Side-chain replacements in a minibinder for a DUF5318 protein

The target is a DUF5318 domain-containing protein from Corynebacterium. Its site combines a largely hydrophobic helical face with neighbouring strand and loop residues, and includes several arginines.

Target sequence: MVVYRNEISHQWERRMLLARWHRGSVKRDEICDADFLLVTAARFHGVPAGAPCPICDSEELRVVQWIHGEQLGRMSGTARSTEEIEQIAGTGREVTVHTVEVCPVCRWNHLLKAVTATAG

Starting sequence of the 75-residue minibinder: NRIRLSPRQLRRLLRDLMEYAERQGWPVSFVGEIAEGYAEEYLRTGDLDDLLRFIEAIASSPEAFEELVRRAQAQ

Co-folded model of the target and the binder:
């Protein structure tokens, strides 16, 4: 059984950043900076966000679960499904899960939520 | 100067990439789905750049990247 703990929402930070974008106090290149692997993972391992990109209005906005952990080796810095995360955490490894929205068109990206998955 | 691969060469590249990724400890499902997706885009558009960038991103060195591509081109 897998337990999720230390959940942190980043929606307030996202709202504040978008407010700065809309009033022109931040450059597009500063916020549309998703690297290639993150964009690639969002395209092929992500799911539709269900809302347009807040920067370029593209309907291609995706959400991806990006994982990190000292015990993960090459799995750290990759996208995984919930089922895969639970399999990994079930082995006794601690998995930090970042839920990230990513626009493949303009490279907007923002953390929506962070949570830690561990064995129960 | 763009690299172009026949369908046979592309299949060889994907097979070798999957073997390489497994030896390096990469999650096979993560690498495989991305590589197949970019290969499909290449077949549709003729543009191999995204597949090559992906291979470069997971390769442990520039030499490993070049060897994977060279082996595919040699077929």
């Amino acid at each position: 059984m897998v337990v999720y703990r230390n959940e942190i929402s980043h929606q307030w930070e996202r709202r504040m950043l978008l407010a700065r974008w809309h009033r022109g106090s931040v450059k597009r290149d500063e916020i549309c900076d998703a690297d290639f692997l993150l964009v690639t993972a969002a395209r092929f391992h992500g799911v539709p966000a269900g809302a347009p990109c807040p920067i370029c209005d593209s309907e291609e906005l995706r959400v991806v679960q990006w994982i990190h952990g000292e015990q993960l080796g090459r799995m750290s810095g990759t996208a995984r499904s919930t089922e895969e995360i639970e399999q990994i955490a079930g082995t006794g490894r601690e998995v930090t899960v970042h839920t990230v929205e990513v626009c493949p068109v303009c490279r907007w990206n923002h953390l929506l939520k962070a949570v830690t998955a561990t064995a129960g | 100067n763009r690299i172009r691969l026949s369908p046979r060469q592309l299949r060889r590249l994907l097979r070798d990439l999957m073997e390489y990724a497994e030896r390096q400890g990469w999650p096979v499902s993560f690498v495989g789905e991305i590589a197949e997706g970019y290969a499909e885009e290449y077949l549709r558009t003729g543009d191999l750049d995204d597949l090559l960038r992906f291979i470069e991103a997971i390769a442990s060195s520039p030499e490993a990247f070049e060897e994977l591509v060279r082996r595919a081109q040699a077929q």

The target's helical face carries Phe36, Leu37, Thr40, Ala41, Arg43, Phe44 and His45. Its strands contribute Trp66, Thr78, Ala79 and Arg80, a loop adds Arg74 and Met75, and Glu84 completes the site. All structures and binding outcomes here are computed rather than measured. Each variant makes replacements in the running best, initially the starting binder.

What happens with Q24E in helix 1 and E33G in helix 2? The pair is predicted to boost binding greatly and becomes the running best. Position 24 keeps its backbone hydrogen bond to the target's Arg74. Glu33 lay against the target's His45, whereas Gly33 only grazes Phe44 and His45. Glycine may relieve crowding, though neither replacement is tested alone.

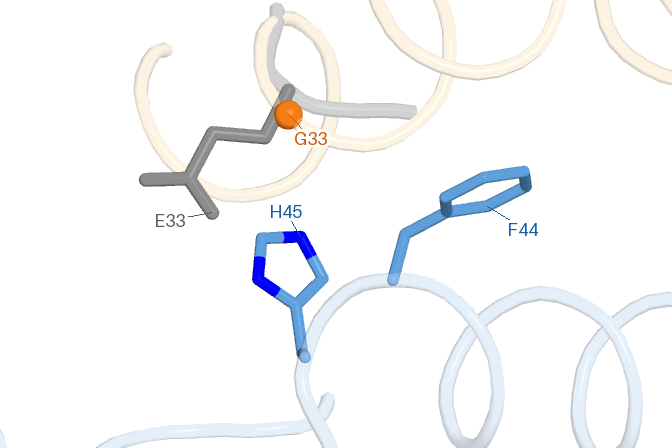
E33G is shown beside the target's Phe44 and His45, with the old side chain gray, the new residue orange and target residues blue. In every panel, a dashed line is a polar contact in that particular model; only those that persist from model to model count as bonds in the text.

How does F54S, in helix 3, fare? It is predicted to diminish binding sharply and is dropped. Phe54 rests on the target's Phe36 and Leu37, and with serine no reliable binding arrangement emerges. A small polar group probably cannot cover that hydrophobic patch.

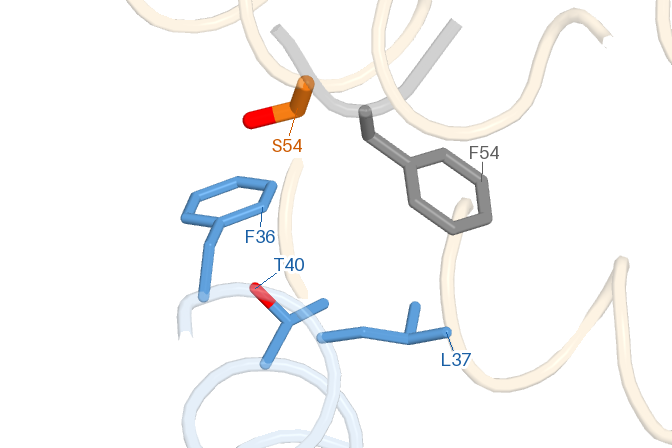
F54S is overlaid on the earlier pose near the target's Phe36, Leu37 and Thr40.

And G33Y? This is predicted to diminish binding greatly, so glycine stays. Tyrosine presses on the target's Phe44 and His45, which glycine only grazed, but the binder's Phe30 loses the target's Ala41. Added bulk may hold the helix away from the surface.

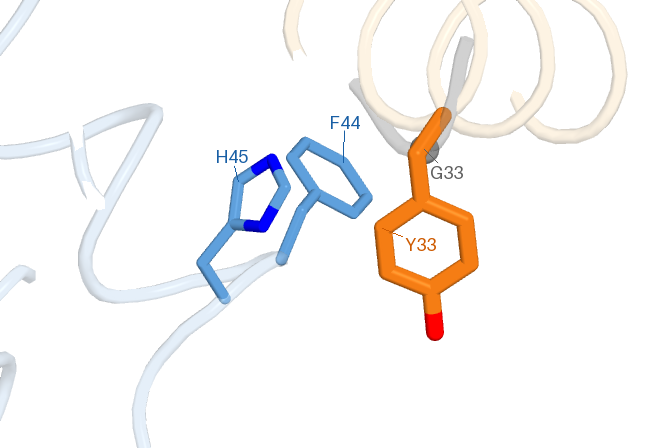
G33Y appears with the target's Phe44 and His45.

What follows from L10A in helix 1 with Y38L in helix 2? Together they are predicted to diminish binding severely and are set aside. Tyr38 touched the target's Phe36, Thr40 and Phe44 and hydrogen-bonded to Thr40; the variant cannot be placed with confidence. Leu10 has no lasting target contact but may support the binder's fold, so the loss cannot be pinned on position 38.

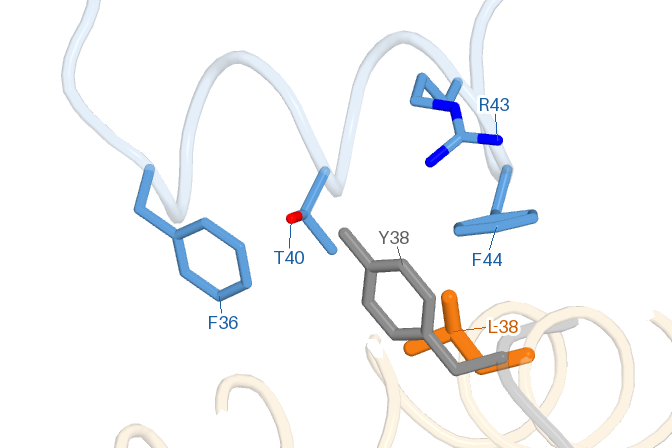
Y38L is overlaid on the earlier pose near the target's Phe36, Thr40 and Phe44.

What if helix 2 takes F30D and E41L? The variant is predicted to diminish binding greatly and is discarded. Phe30 contacted the target's Leu37, Ala41, His45, Thr78 and Ala79, while Glu41 formed a salt bridge with its Arg43. No dependable complex now emerges. Burying a charge, losing an ion pair, or both could be responsible.

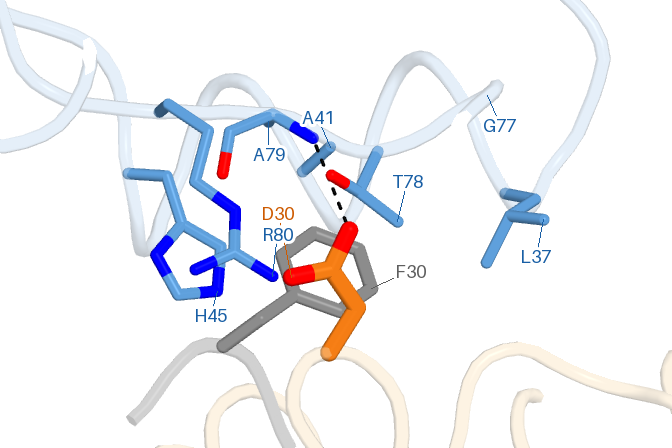
F30D is shown among target residues including Leu37, Ala41, His45 and Thr78.

How about S29G and I34D, on the same helix? They too are predicted to diminish binding steeply, and neither is kept. Ser29 hydrogen-bonded to the target's Glu84, and Ile34 nestled against its Thr40, Phe44 and His45. The variant's placement is uncertain. Aspartate probably suits that nonpolar contact poorly, while glycine removes the bonding hydroxyl.

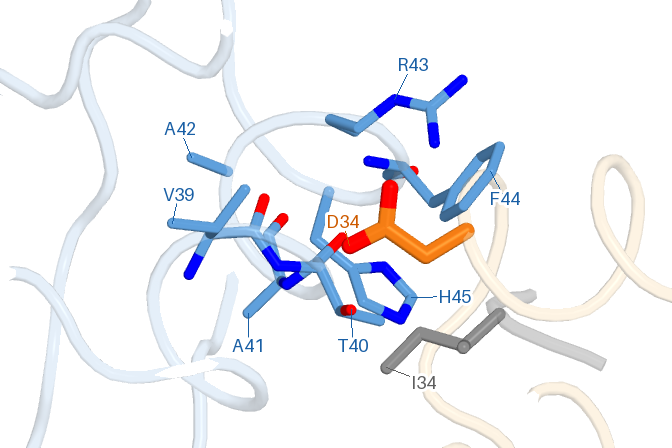
I34D is overlaid on the earlier pose near the target's Thr40, Phe44 and His45.

What do W26H, in the loop before helix 2, and G33D do? They are predicted to diminish binding greatly, leaving the running best unchanged. Trp26 covered the target's Arg74 and Thr78; histidine touches and hydrogen-bonds to Arg74 alone. Asp33, like glycine, skims the target's Phe44 and His45, but His45 loses its backbone hydrogen bond with the binder's Phe30 and its contact with Ile34. Either replacement might unseat the helix.

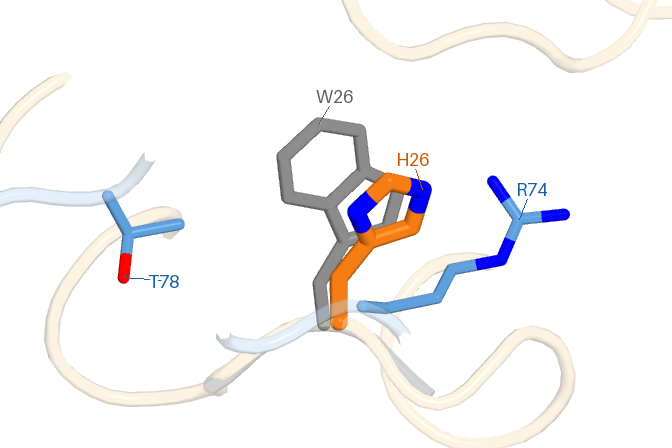
W26H appears with the target's Arg74 and Thr78.

What if Y38L comes with the loop replacement S60D? This combination is predicted to boost binding, and both are carried forward. Leu38 still meets the target's Thr40 and Phe44, giving up Phe36 and the hydrogen bond. Where Ser60 had no lasting contact, Asp60 forms a salt bridge with the target's Arg74. The binder's Ile34 and Asp50 also gain the target's Ala41 and Phe36, respectively. Credit cannot be divided, but Tyr38 is evidently dispensable here, which casts suspicion on L10A in the earlier pairing.

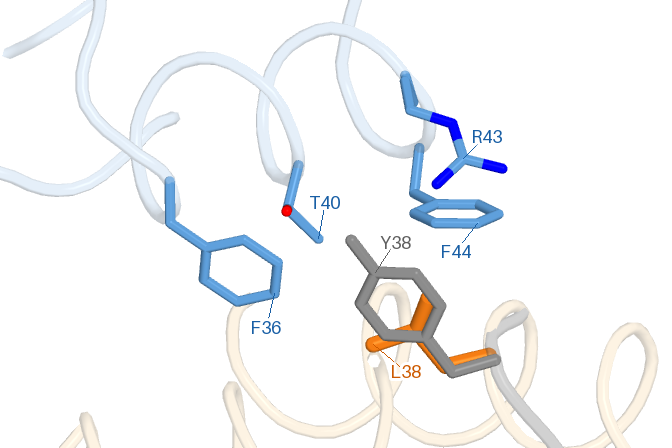
Y38L is shown with the target's Phe36, Thr40, Arg43 and Phe44.

What does A57V do in helix 3? Valine is predicted to boost binding and joins the running best. Alanine made no consistent contact, while valine brushes the target's Phe36 and Leu37, and the binder's Asp60 now also leans on the target's Arg74. A little more hydrophobic volume may improve the fit, although such light contacts explain the gain only partly.

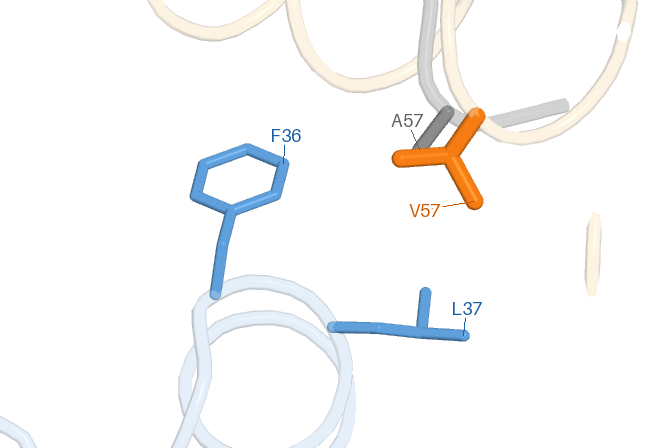
A57V appears beside the target's Phe36 and Leu37.

And L5F, in the loop near the binder's N terminus? Predicted binding stays about the same, so leucine remains. Neither side chain engages the target consistently.

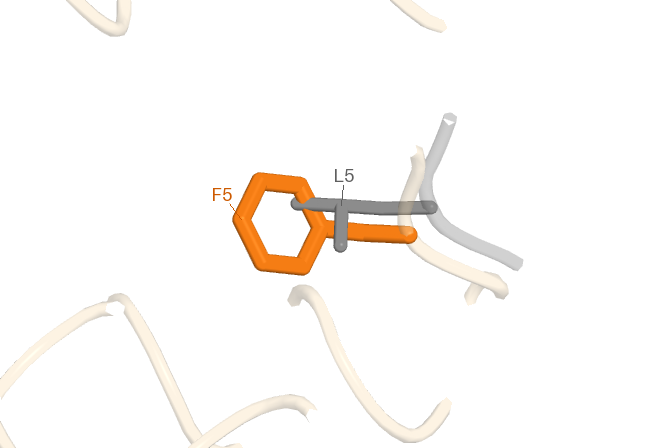
L5F is shown with no target residue close enough to draw.

What comes of the loop replacement P27L with D50F in helix 3? The two are predicted to diminish binding heavily and are dropped. Pro27 fitted against the target's Met75, Thr78 and Arg80; leucine retains only Arg80. Phe50 still touches the target's Phe36 but lacks the salt bridge Asp50 makes with its Arg43. The binder's Phe30 also loses the target's Trp66, which it reaches in the running best, and Leu38 loses the target's Thr40. Both loop rigidity and charge pairing may matter.

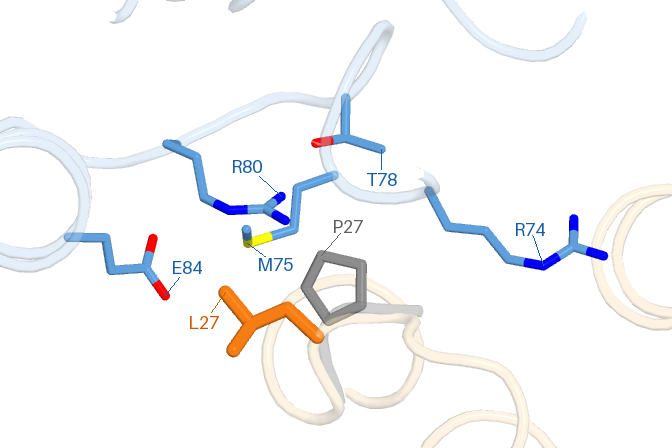
P27L is shown near the target's Met75, Thr78 and Arg80.

How does Q73A, in helix 4, compare? It is predicted to leave binding essentially unchanged and is not adopted. Neither glutamine nor alanine holds a target contact there.

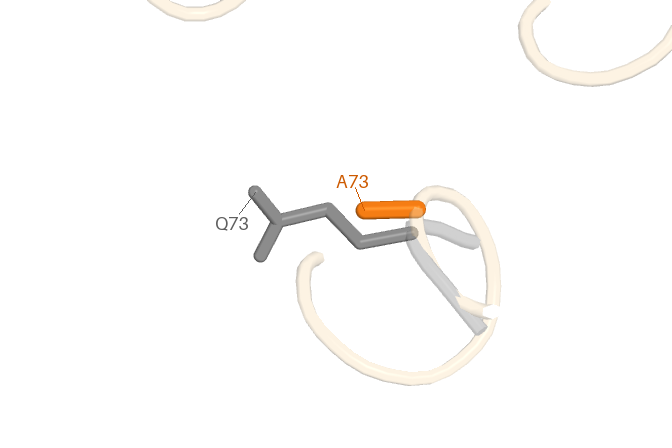
Q73A appears without any target residue near enough to draw.

What about F30Y with L38F? This variant is predicted to diminish binding, and the running best stands. Tyr30 keeps the target's His45, Thr78 and Ala79 but loses Leu37, Ala41 and Trp66. Phe38 adds the target's Phe36 and Val57 settles against its Leu37, while the binder's Ile34 loses the target's Ala41. The hydroxyl may fit poorly in a nonpolar pocket, though the larger residue at 38 could contribute.

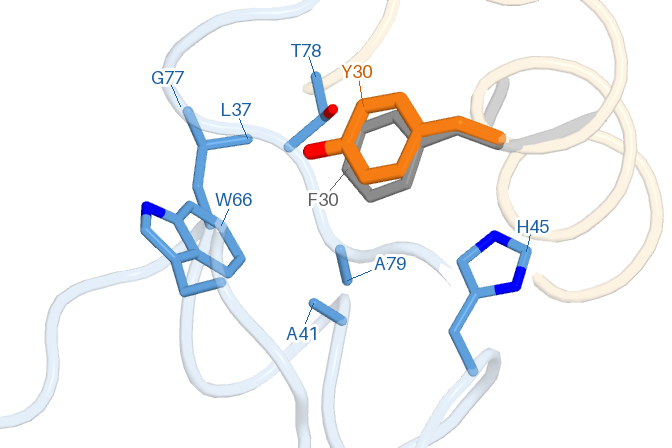
F30Y is shown among the target's Leu37, Ala41, His45, Trp66 and Thr78.

And if F30L accompanies V57I? These replacements are predicted to diminish binding greatly and are not kept. Leu30 preserves the backbone hydrogen bond to the target's His45, but touches only His45 and Thr78. Ile57 meets the target's Phe36 more fully than valine did. Leucine probably cannot fill the space the flat ring occupied, although its effect is not isolated.

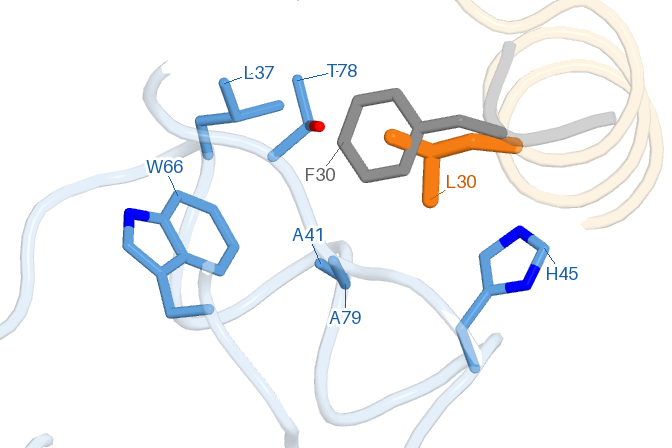
F30L appears with the target's Leu37, Ala41, His45, Trp66, Thr78 and Ala79.

What results from E36N in helix 2 and I55V in helix 3? Binding is predicted to hold roughly level, and neither is taken forward. Neither position contacts the target consistently, before or after. The binder's Val57 gains firmer contact with the target's Leu37, without evident benefit.

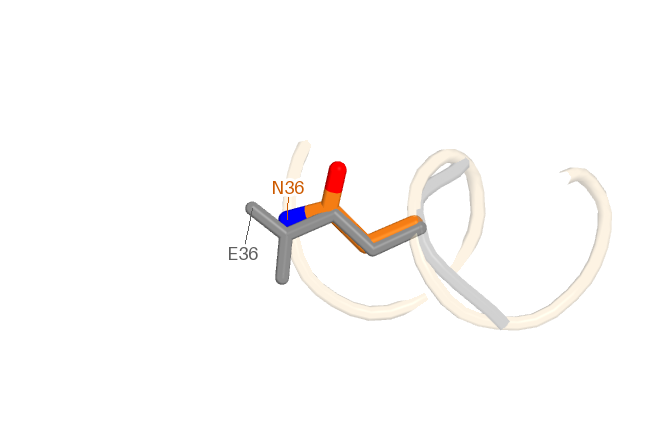
E36N is shown with no target residue within drawing range.

How do the loop replacements W26Y and D60W fare? They are predicted to diminish binding and are set aside. Tyr26 touches and hydrogen-bonds to the target's Arg74 but loses Thr78. Trp60 merely skims that arginine, with which Asp60 formed a salt bridge. The binder's Glu24 now pairs with it instead, apparently without making up the difference.

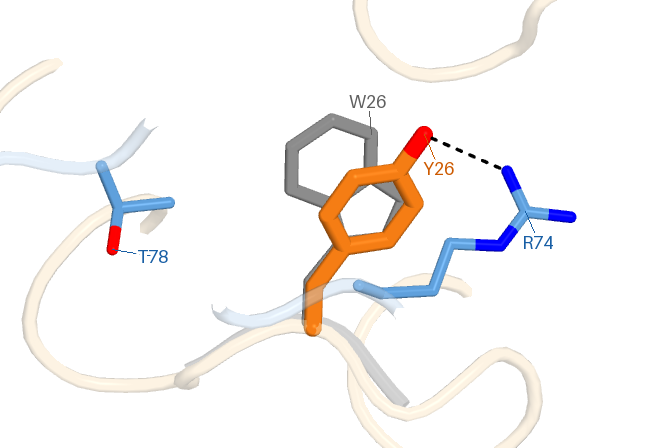
W26Y appears beside the target's Arg74 and Thr78.

What happens with P27V and E41Y? The pairing is predicted to diminish binding sharply and is discarded. Val27 keeps the target's Met75 and Arg80 but loses Thr78, and Tyr41 trades the salt bridge with the target's Arg43 for a glancing contact. The binder's Phe30 and Asp60 also lose packing against the target's Trp66 and Arg74, respectively. Again proline and an acidic residue go together, so either could account for the decline.

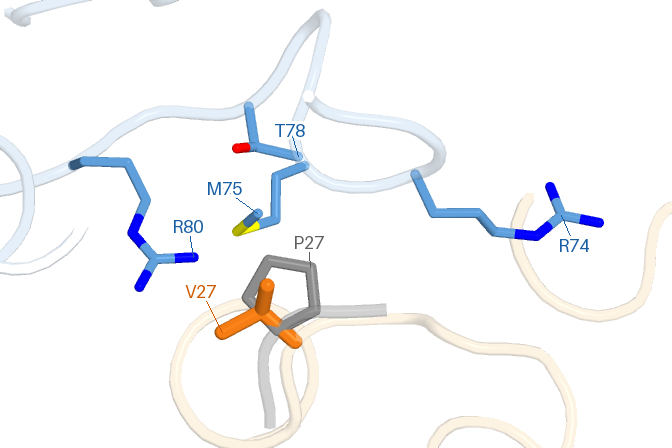
P27V is shown with the target's Arg74, Met75, Thr78 and Arg80.

What does E24D do? Predicted binding is much the same, so glutamate stays. In the running best, Glu24 only brushes the target's Arg74, whereas Asp24 forms a salt bridge with it. That bridge may add little because the binder's Asp60 already supplies a partner.

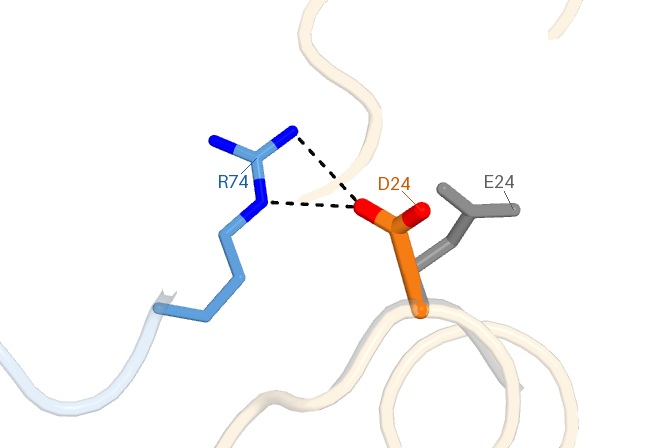
E24D appears beside the target's Arg74.

The overall best design carries Q24E, E33G, Y38L, A57V and S60D, which together are predicted to boost binding greatly over the start, with a confidently modelled interface.

Its sequence: NRIRLSPRQLRRLLRDLMEYAEREGWPVSFVGGIAEGLAEEYLRTGDLDDLLRFIEVIADSPEAFEELVRRAQAQ

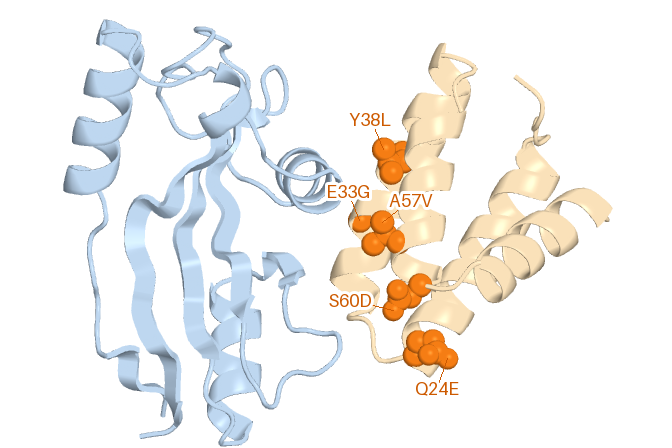
The whole final complex shows the target in pale blue, the binder in pale orange and side chains that differ from the start as orange spheres.

What, then, does this target want from a binder? The predictions favor a hydrophobic centre: Phe30 between the target's helix and strands, Ile34 and Leu38 against its Thr40 and Phe44, and Phe54, with Val57 alongside, over its Phe36 and Leu37. They favor glycine at binder position 33, where room seems limited, and Trp26 with a rigid Pro27 against the target's Arg74 to Arg80 stretch. Around that centre they favor polar partners: Ser29 for the target's Glu84, Glu41 and Asp50 for its Arg43, and Asp60 for its Arg74.

The clearest things to avoid in the binder are a bulky ring at 33 and a small polar residue at 54. Paired replacements argue, less directly, against charge at 30 or 34, substitutes for Phe30, Trp26 or Pro27, and removing the acidic partners of the target's arginines. Apart from the pairing that includes L10A, replacements that stay clear of the target make little predicted difference.